Designing a minibinder against a type I restriction-modification specificity domain

This site poses the problem of covering a long, largely helical surface on which greasy side chains lie among lysines and glutamates. A binder has to bury the nonpolar patches without cutting charged groups off from water or a partner. The target is a type I restriction modification DNA specificity domain-containing protein from Bacillota, possibly just one domain of it.

Target sequence: MNITKSLTIAEENLLLQGISAFIKHFCILEQKYKRGLLSHLFSEKSTQRCTTKRYYFSEIAQRRSEKYDPSSGIEYPCVELENIEQESGKILATVPSIKQGSIKNIARPGDTLFGKLRPYLRKYAFAEQMMVCSSEIWTLIPSDVVLPKFLFYLTQTEQFLQVANISSGTKMPRAEWSNIEKAEFFIPDFSVQHKAVSLLERVDKKITYTDSVLIYLKGLKTGLMQKLFI

Starting binder, a helical minibinder of 89 residues: MSDKKESKPVKKFKKLLKELLKELKKLKKSNSKKNKKKFIKKYAKFVKKLTGFPSEDFLDPEFQEDVLEFFEDNKDPFIKFFEFIIKKL

Predicted structure:
Amino acid sequence: MNITKSLTIAEENLLLQGISAFIKHFCILEQKYKRGLLSHLFSEKSTQRCTTKRYYFSEIAQRRSEKYDPSSGIEYPCVELENIEQESGKILATVPSIKQGSIKNIARPGDTLFGKLRPYLRKYAFAEQMMVCSSEIWTLIPSDVVLPKFLFYLTQTEQFLQVANISSGTKMPRAEWSNIEKAEFFIPDFSVQHKAVSLLERVDKKITYTDSVLIYLKGLKTGLMQKLFI
Amino acid sequence: MSDKKESKPVKKFKKLLKELLKELKKLKKSNSKKNKKKFIKKYAKFVKKLTGFPSEDFLDPEFQEDVLEFFEDNKDPFIKFFEFIIKKL
């Protein structure tokens, strides 16, 4: 599977540079669009003033305190931080929970997973099923004022992440719940929440559809790198 | 994977690259205001057709300059990359 048989080494290096730069640029464009939409949909101006209320985050969601003990013998999909793709909200893989030697957090359908370790990495996910996850991942229970998916997208906003990135100065910064729970967010009524979720899910589907281009380009990049270093 | 195994977004990507490559080569040959405007117009269309995302950002002169600078900094790598992909079409 040598897709570059007719190219010199210099041409292959130039091709690798072009593919790499384009992958970065395309990822930035997708991030810019989604982040812009999030900023717009969660802004005070967009949440309809007559039906919008301000809430402390502690009134919007709670951390699930349930722990999973692998000695229980019940197996669930386990999500580690490396299994969550940055930015996209996708779980790329899981490992069997029984093979994990440590106590894990439990996530139930409708929970938002939020990676508290180095929150600038933007690792978040939505639990569609029972699963377990690293202690470095908060499992957030939505309150009765938010749709579960509205909470999921709220944790992706710059407003939420600015609070999550407040740290007490460690080499491995972690989000502090004490800062998160006191932060205030504007929450519209459910009809507006449904519209926002619908738009964001449609955007996520379009991103997923076009990611075939990125997968294709990443495959070409990997093949070129292997050829150049063999 | 034969022709029918290439995903529709990848197939569309290859076809859209032909027009963009043409304008990038013109821009490399002459960095005129005319060629810059035409390249931005084609790139905005390329992004919109490939992703379905709105192209309103391309009305902003600051964003246009960021895009032009990016392509100027990478023009030879991009020309090589586009030519390679189109050859596979």

Every structure and every change in binding described here is computed, and none has been checked by measurement. All swaps are in the binder, and each variant is built on the best design so far and compared with it.

The first variant combines p.Pro9His and p.Asn74Phe. Pro9, in helix 1, rests on target Tyr209 and Ser212, while loop residue Asn74 grazes target Ala21. Scored against the starting design, its predicted binding is far worse, and it is dropped. The model cannot place it reliably on the target, so there are no contacts to show which swap is responsible.

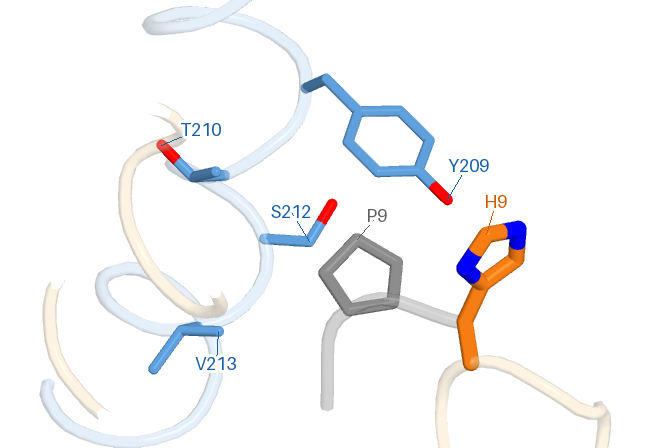
p.Pro9His near target Tyr209, Thr210, Ser212 and Val213, with the variant laid onto the earlier pose; in close-ups the old side chain is gray, the new one orange and the target's residues blue. Throughout, dashed lines are the polar contacts of just the one model drawn; some don't hold up in repeat predictions, and the text doesn't count them.

Next come p.Phe13Trp, p.Val47Glu and p.Phe81Tyr. Phe13 in helix 1 lies against target Phe22, Val213 and Leu217, and Val47 in helix 2 against target Leu29. Phe81 in helix 5 nestles among target Leu15, Gly18, Ile19, Phe22 and Leu217. The model's output is severely impaired binding, and the swaps are discarded. No dependable pose emerges. Extra bulk, a charge and a hydroxyl all arrive at nonpolar contacts, and any of them could be costly.

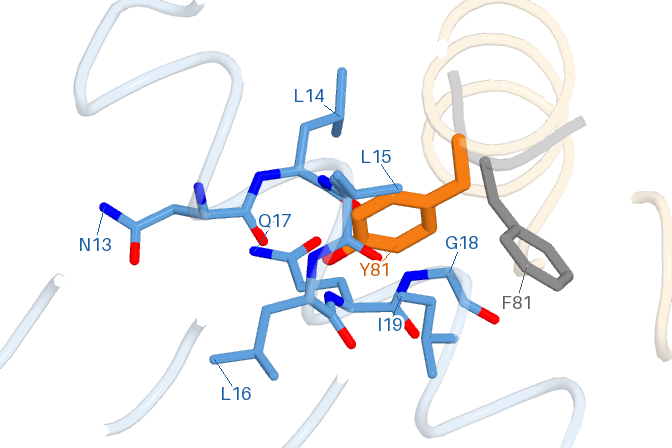
p.Phe81Tyr beside target Asn13 through Ile19, with the variant laid onto the earlier pose.

Another variant pairs p.Phe63Tyr, where the helix 4 ring meets target Leu29 and Lys32, with p.Phe81Leu in the nonpolar hollow just described. The predicted takeaway is that binding deteriorates, so neither stays. Tyr63 only brushes the old partners, and Leu81 keeps most of its neighbors but falls short of target Leu217. Looser packing at either site may account for the loss.

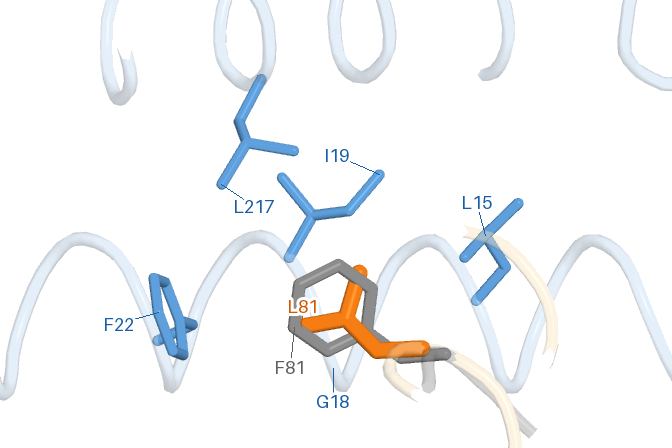
p.Phe81Leu with target Leu15, Gly18, Ile19, Phe22 and Leu217.

With p.Lys8Glu and p.Phe78Tyr, the affected residues are Lys8 in helix 1, which skims target Tyr209, and Phe78 in helix 5, which covers target Gly18, Ala21 and Phe22. Were the binder to take on both, the expected result would be improved binding, and this becomes the best design so far. Glu8 remains peripheral, and Tyr78 keeps target Gly18 and Ala21 but leaves Phe22. Elsewhere, binder Phe58 meets target Tyr33 and binder Asp66 forms a salt bridge with target Lys32. The gain may be indirect, since the swapped residues' own contacts do not explain it.

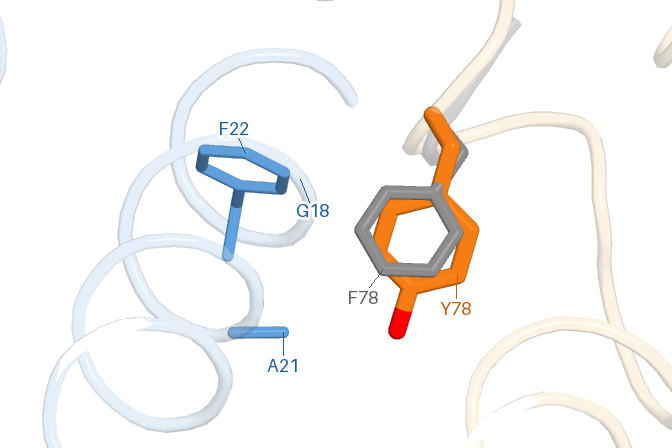
p.Phe78Tyr with target Gly18, Ala21 and Phe22.

The swaps p.Lys5Glu and p.Leu50Met follow. Lys5 in helix 1 has no lasting contact, and Leu50 in helix 2 leans on target Phe26. Looking at the pair, the computed verdict is strongly unfavorable, and it is set aside. Without a trustworthy pose, the charge reversal cannot be separated from the more flexible side chain.

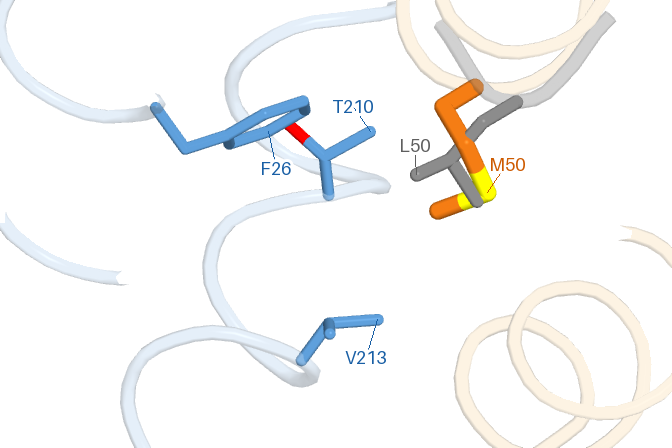
p.Leu50Met with target Phe26, Thr210 and Val213.

A further variant carries p.Thr51Leu and p.Phe58Ile. Thr51 in helix 2 touches target Phe26 and Thr210, and Phe58 in helix 3 touches target Tyr33. Its modelled binding is judged far worse, and it goes no further. Leu51 extends to target Leu29 and Glu30, but Ile58 makes no stable contact and binder Phe53 loses target Lys206. The leucine may crowd the neighboring loop, though the lost ring at 58 could also matter here.

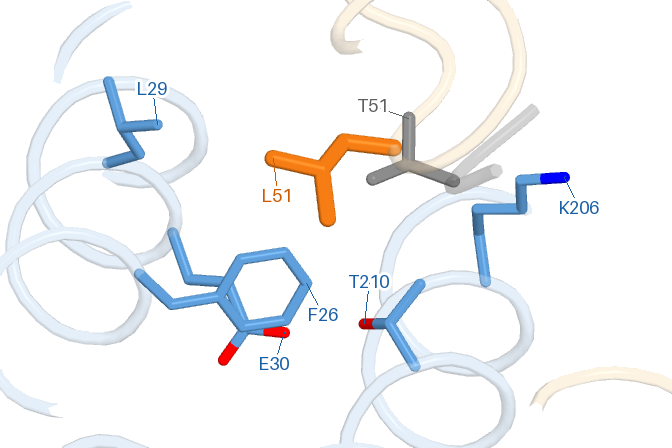
p.Thr51Leu with target Phe26, Leu29, Glu30, Lys206 and Thr210.

Now p.Leu50Met, at the contact with target Phe26, is joined by p.Asp57Met. Asp57 in helix 3 starts out paired with target Lys32 but by this stage has no regular partner. The model reports improved binding, and both swaps are carried forward. Met50 keeps target Phe26, adds Thr210 and Val213, and hydrogen bonds to Thr210 through its backbone. Met57 settles on target Tyr33 and Leu37. Long, flexible, nonpolar side chains plausibly fill these surfaces well. Methionine at 50 is evidently acceptable in this setting, which casts suspicion on Glu5 in the earlier pairing.

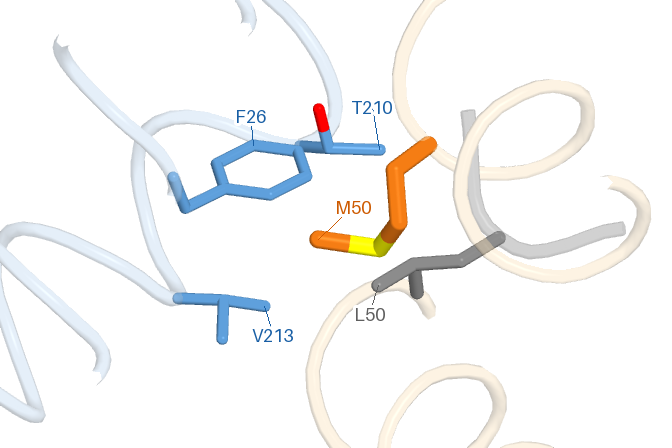
p.Leu50Met beside target Phe26, Thr210 and Val213.

The next pair is p.Thr51Ala and p.Phe63Met, whose original residues now rest on target Phe26 and Tyr33, respectively. The upshot of the prediction is that binding deteriorates sharply, and the pair is rejected. Ala51 still touches target Phe26, but binder Phe46 and Met50 both lose that ring, and Met63 merely grazes target Leu29. Weakened packing on the target's aromatics is a likely cause.

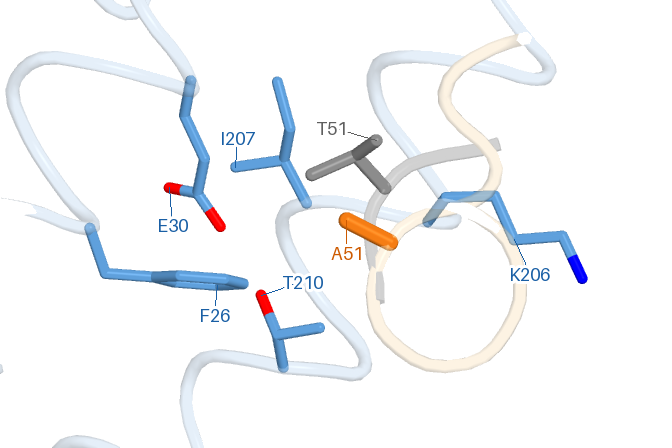
p.Thr51Ala with target Phe26, Glu30, Lys206, Ile207 and Thr210.

Two light contacts change in p.Ser7Gln and p.Gly52Gln. Ser7 in helix 1 skims target Ser212, and loop residue Gly52 skims target Val203 and Lys206. If the binder took these on, a large loss of binding would be expected, so it keeps neither. No reliable pose is found. Glycine allows backbone angles that glutamine disfavors, so the loop may be strained, but that is conjecture.

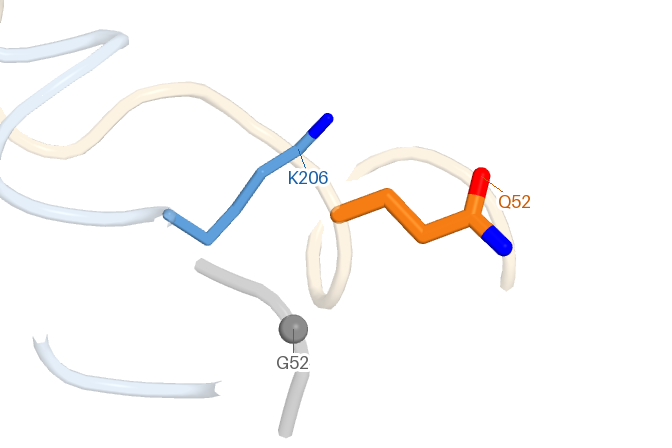
p.Gly52Gln near target Lys206, with the variant laid onto the earlier pose.

The following variant brings together p.Lys5Glu, p.Pro9His and p.Phe39Val. Pro9 sits on target Tyr209, while Lys5 and helix 2 residue Phe39 have no persistent target contact. For this trio the predicted verdict is very unfavorable, and it is dropped. The binder shifts, none of the new residues holds the target, and binder Phe13 leaves target Phe22 and Val213. Shrinking Phe39 might disturb the binder's own packing, though the other swaps may contribute.

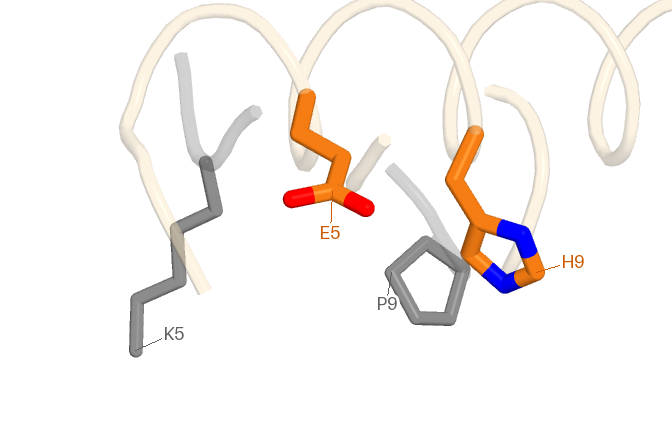
p.Pro9His and p.Lys5Glu, with the old binder laid onto the new pose and no target residue close enough to be drawn.

Another trio is p.Pro9His, p.Phe58Ile and p.Pro77Gly. Pro9 still sits on target Tyr209, Phe58 no longer has a consistent partner, and Pro77 in helix 5 touches target Leu14 and Gln17. Against the best design so far, its computed binding is judged better, and it takes over. His9 keeps target Tyr209 and hydrogen bonds to target Thr210, including its backbone. Ile58 stays clear of the target, Gly77 is only lightly engaged, and binder Lys5 now reaches target Tyr209. Histidine offers both a ring and polar nitrogens, which may help, but its earlier showings suggest that any benefit depends on the surrounding residues.

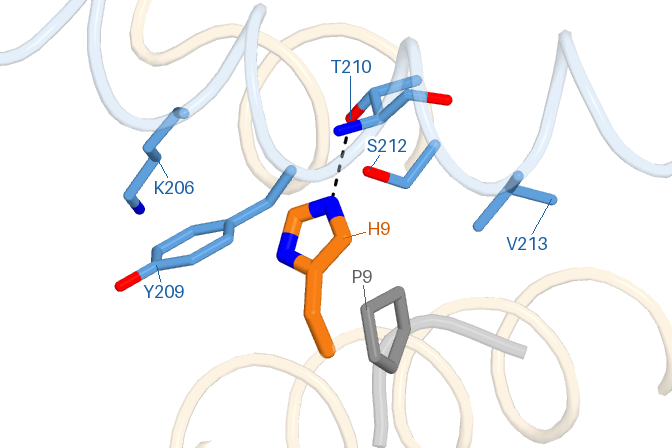
p.Pro9His with target Lys206, Tyr209, Thr210, Ser212 and Val213.

Then come p.Lys5Glu, p.Thr51Leu and p.Ile85Leu. Lys5 lies on target Tyr209, Thr51 on target Phe26, and Ile85 in helix 5 on target Leu217. The model's output is impaired binding, and none is retained. Glu5 gains a salt bridge with target Lys205 and a hydrogen bond to target Tyr209, Leu85 keeps the old contact, and Leu51 spreads onto target Glu30, Ile207 and Thr210. However, binder Phe53 loses target Glu30 and Ile207, and binder His9 loses its bond to the target backbone. The leucine at 51 seems to take over surface that Phe53 was using.

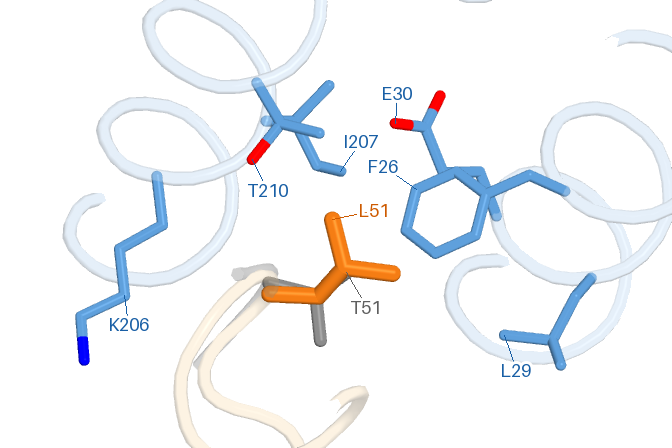
p.Thr51Leu with target Phe26, Leu29, Glu30, Lys206, Ile207 and Thr210.

In p.Val10Leu, p.Phe53Ile and p.Glu56Ser, Val10 of helix 1 just reaches target Val213, and Glu56 of helix 3 has no fixed partner. Loop residue Phe53 spans target Glu30, Tyr33, Lys34, Val203 and Ile207. The modelled takeaway is that binding falls steeply, and the variant is discarded. Leu10 finds target Tyr216 and Ser56 stays free, but Ile53 touches only target Leu29 and Tyr33, and binder His9 loses its hydrogen bonds to target Thr210. A short, branched side chain probably cannot bridge the target's helices as the ring does.

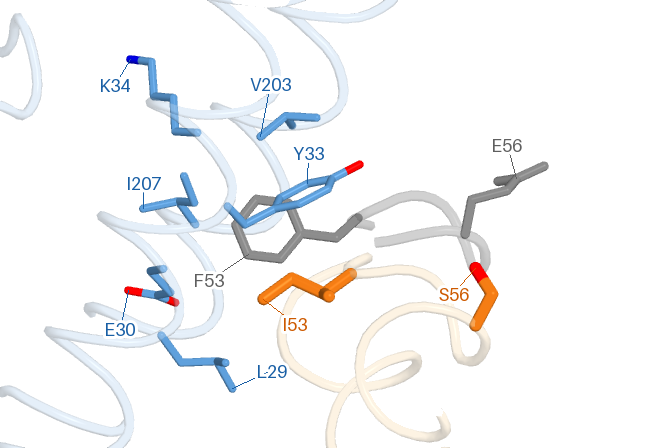
p.Phe53Ile and p.Glu56Ser with target Leu29, Glu30, Tyr33, Lys34, Val203 and Ile207.

The pair p.Lys4Pro and p.Phe70Asn alters Lys4 in helix 1, which has no steady partner, and Phe70 in helix 4, which covers target His25 and Leu29. Adopting both would be expected to cost a great deal of binding, and they are left out. Pro4 remains unengaged and Asn70 only brushes target Ala21 and His25. The pose moves, and binder Lys5 and His9 leave target Tyr209. Losing the nonpolar ring or distorting the first helix with proline could each explain this.

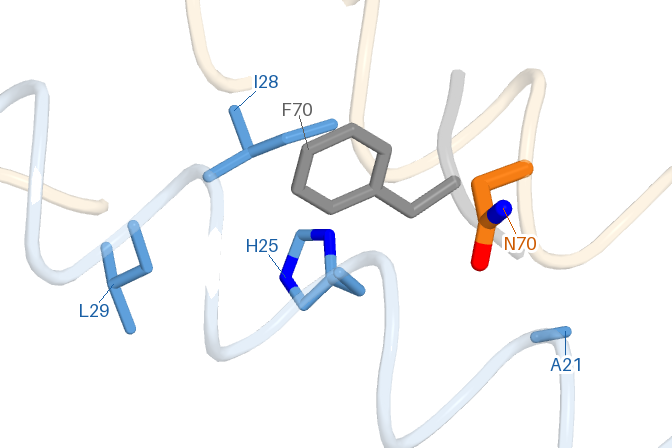
p.Phe70Asn with target Ala21, His25, Ile28 and Leu29.

Next are p.Phe46Met and p.Tyr78Phe. Phe46 in helix 2 lies against target Phe22 and Phe26. Tyr78 by now rests on target Ala21, Phe22 and His25, with hydrogen bonds to His25 and the Ala21 backbone. Here the computed verdict is strongly unfavorable, and the best design so far stands. Met46 keeps both partners, while Phe78 loses the hydrogen bonds and the contact with target His25. This suggests that the hydroxyl matters, although methionine may also fit less snugly than the ring it replaces.

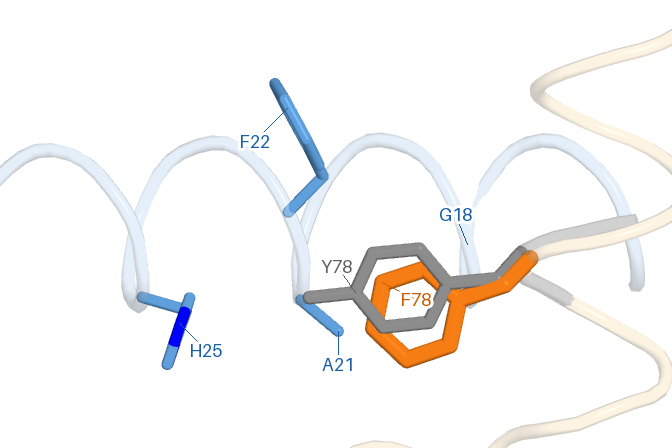
p.Tyr78Phe with target Gly18, Ala21, Phe22 and His25.

A variant with p.Thr51Leu and p.Asn74Phe changes Thr51, on target Phe26, and Asn74, which skims target Ala21 and His25. Its predicted binding is judged worse, and it is not kept. Phe74 gains packing on target Gln17 and Ala21. Leu51 again reaches target Glu30, Ile207 and Thr210, while binder Phe53 again loses Glu30 and Ile207 and binder His9 its bond to the target backbone. The repetition supports the idea that leucine competes with Phe53, though no variant tests it alone.

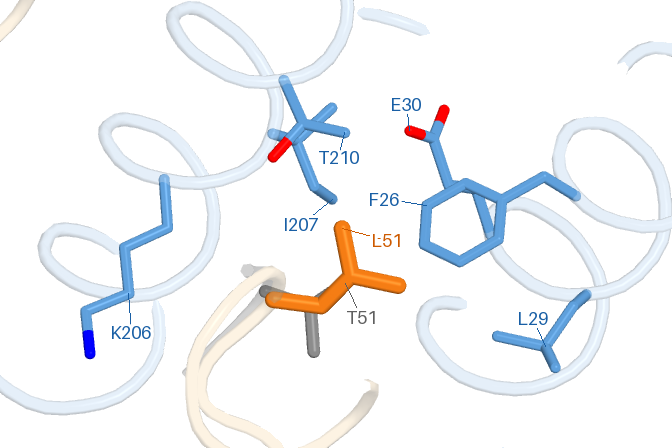
p.Thr51Leu beside target Phe26, Leu29, Glu30, Lys206, Ile207 and Thr210.

The best design overall carries p.Lys8Glu, p.Pro9His, p.Leu50Met, p.Asp57Met, p.Phe58Ile, p.Pro77Gly and p.Phe78Tyr. It is predicted to bind far better than the start, and its modelled interface is confident.

Final binder sequence: MSDKKESEHVKKFKKLLKELLKELKKLKKSNSKKNKKKFIKKYAKFVKKMTGFPSEMILDPEFQEDVLEFFEDNKDGYIKFFEFIIKKL

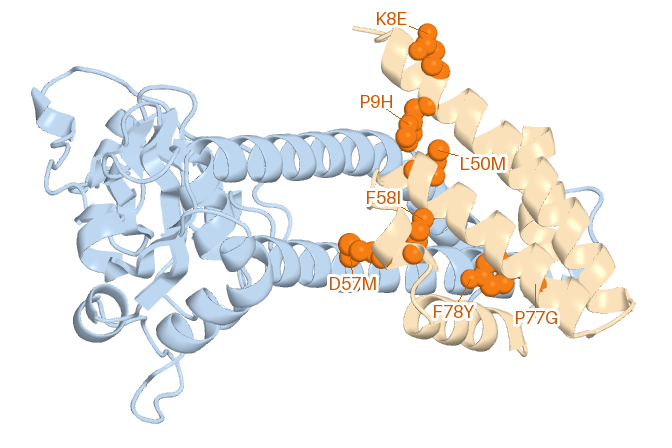
The whole final complex, with the target pale blue, the binder pale orange and the side chains that differ from the start as orange spheres.

Because the swaps come in groups, the lesson at any one position is an inference. The predictions favor an aromatic core, with binder Phe13, Phe46, Phe81 and Phe82 around target Phe22, and binder Phe63 and Phe70 along target Leu29. Binder Phe53 bridges from target Glu30 and Tyr33 to Val203 and Ile207. Flexible methionines suit binder positions 50 and 57, against target Phe26 and against target Tyr33 and Leu37, respectively. Rings that can hydrogen bond are favored at binder positions 9 and 78, facing target Thr210 and His25. Salt bridges complete the interface, joining binder Glu62 and Asp66 to target Lys32 and binder Lys80 to target Glu11.

The predictions also favor keeping binder Lys5, Thr51 and Gly52. They weigh against shrinking the interface phenylalanines, putting charge or hydroxyls into the nonpolar core, and enlarging a side chain into space that a neighbor already fills.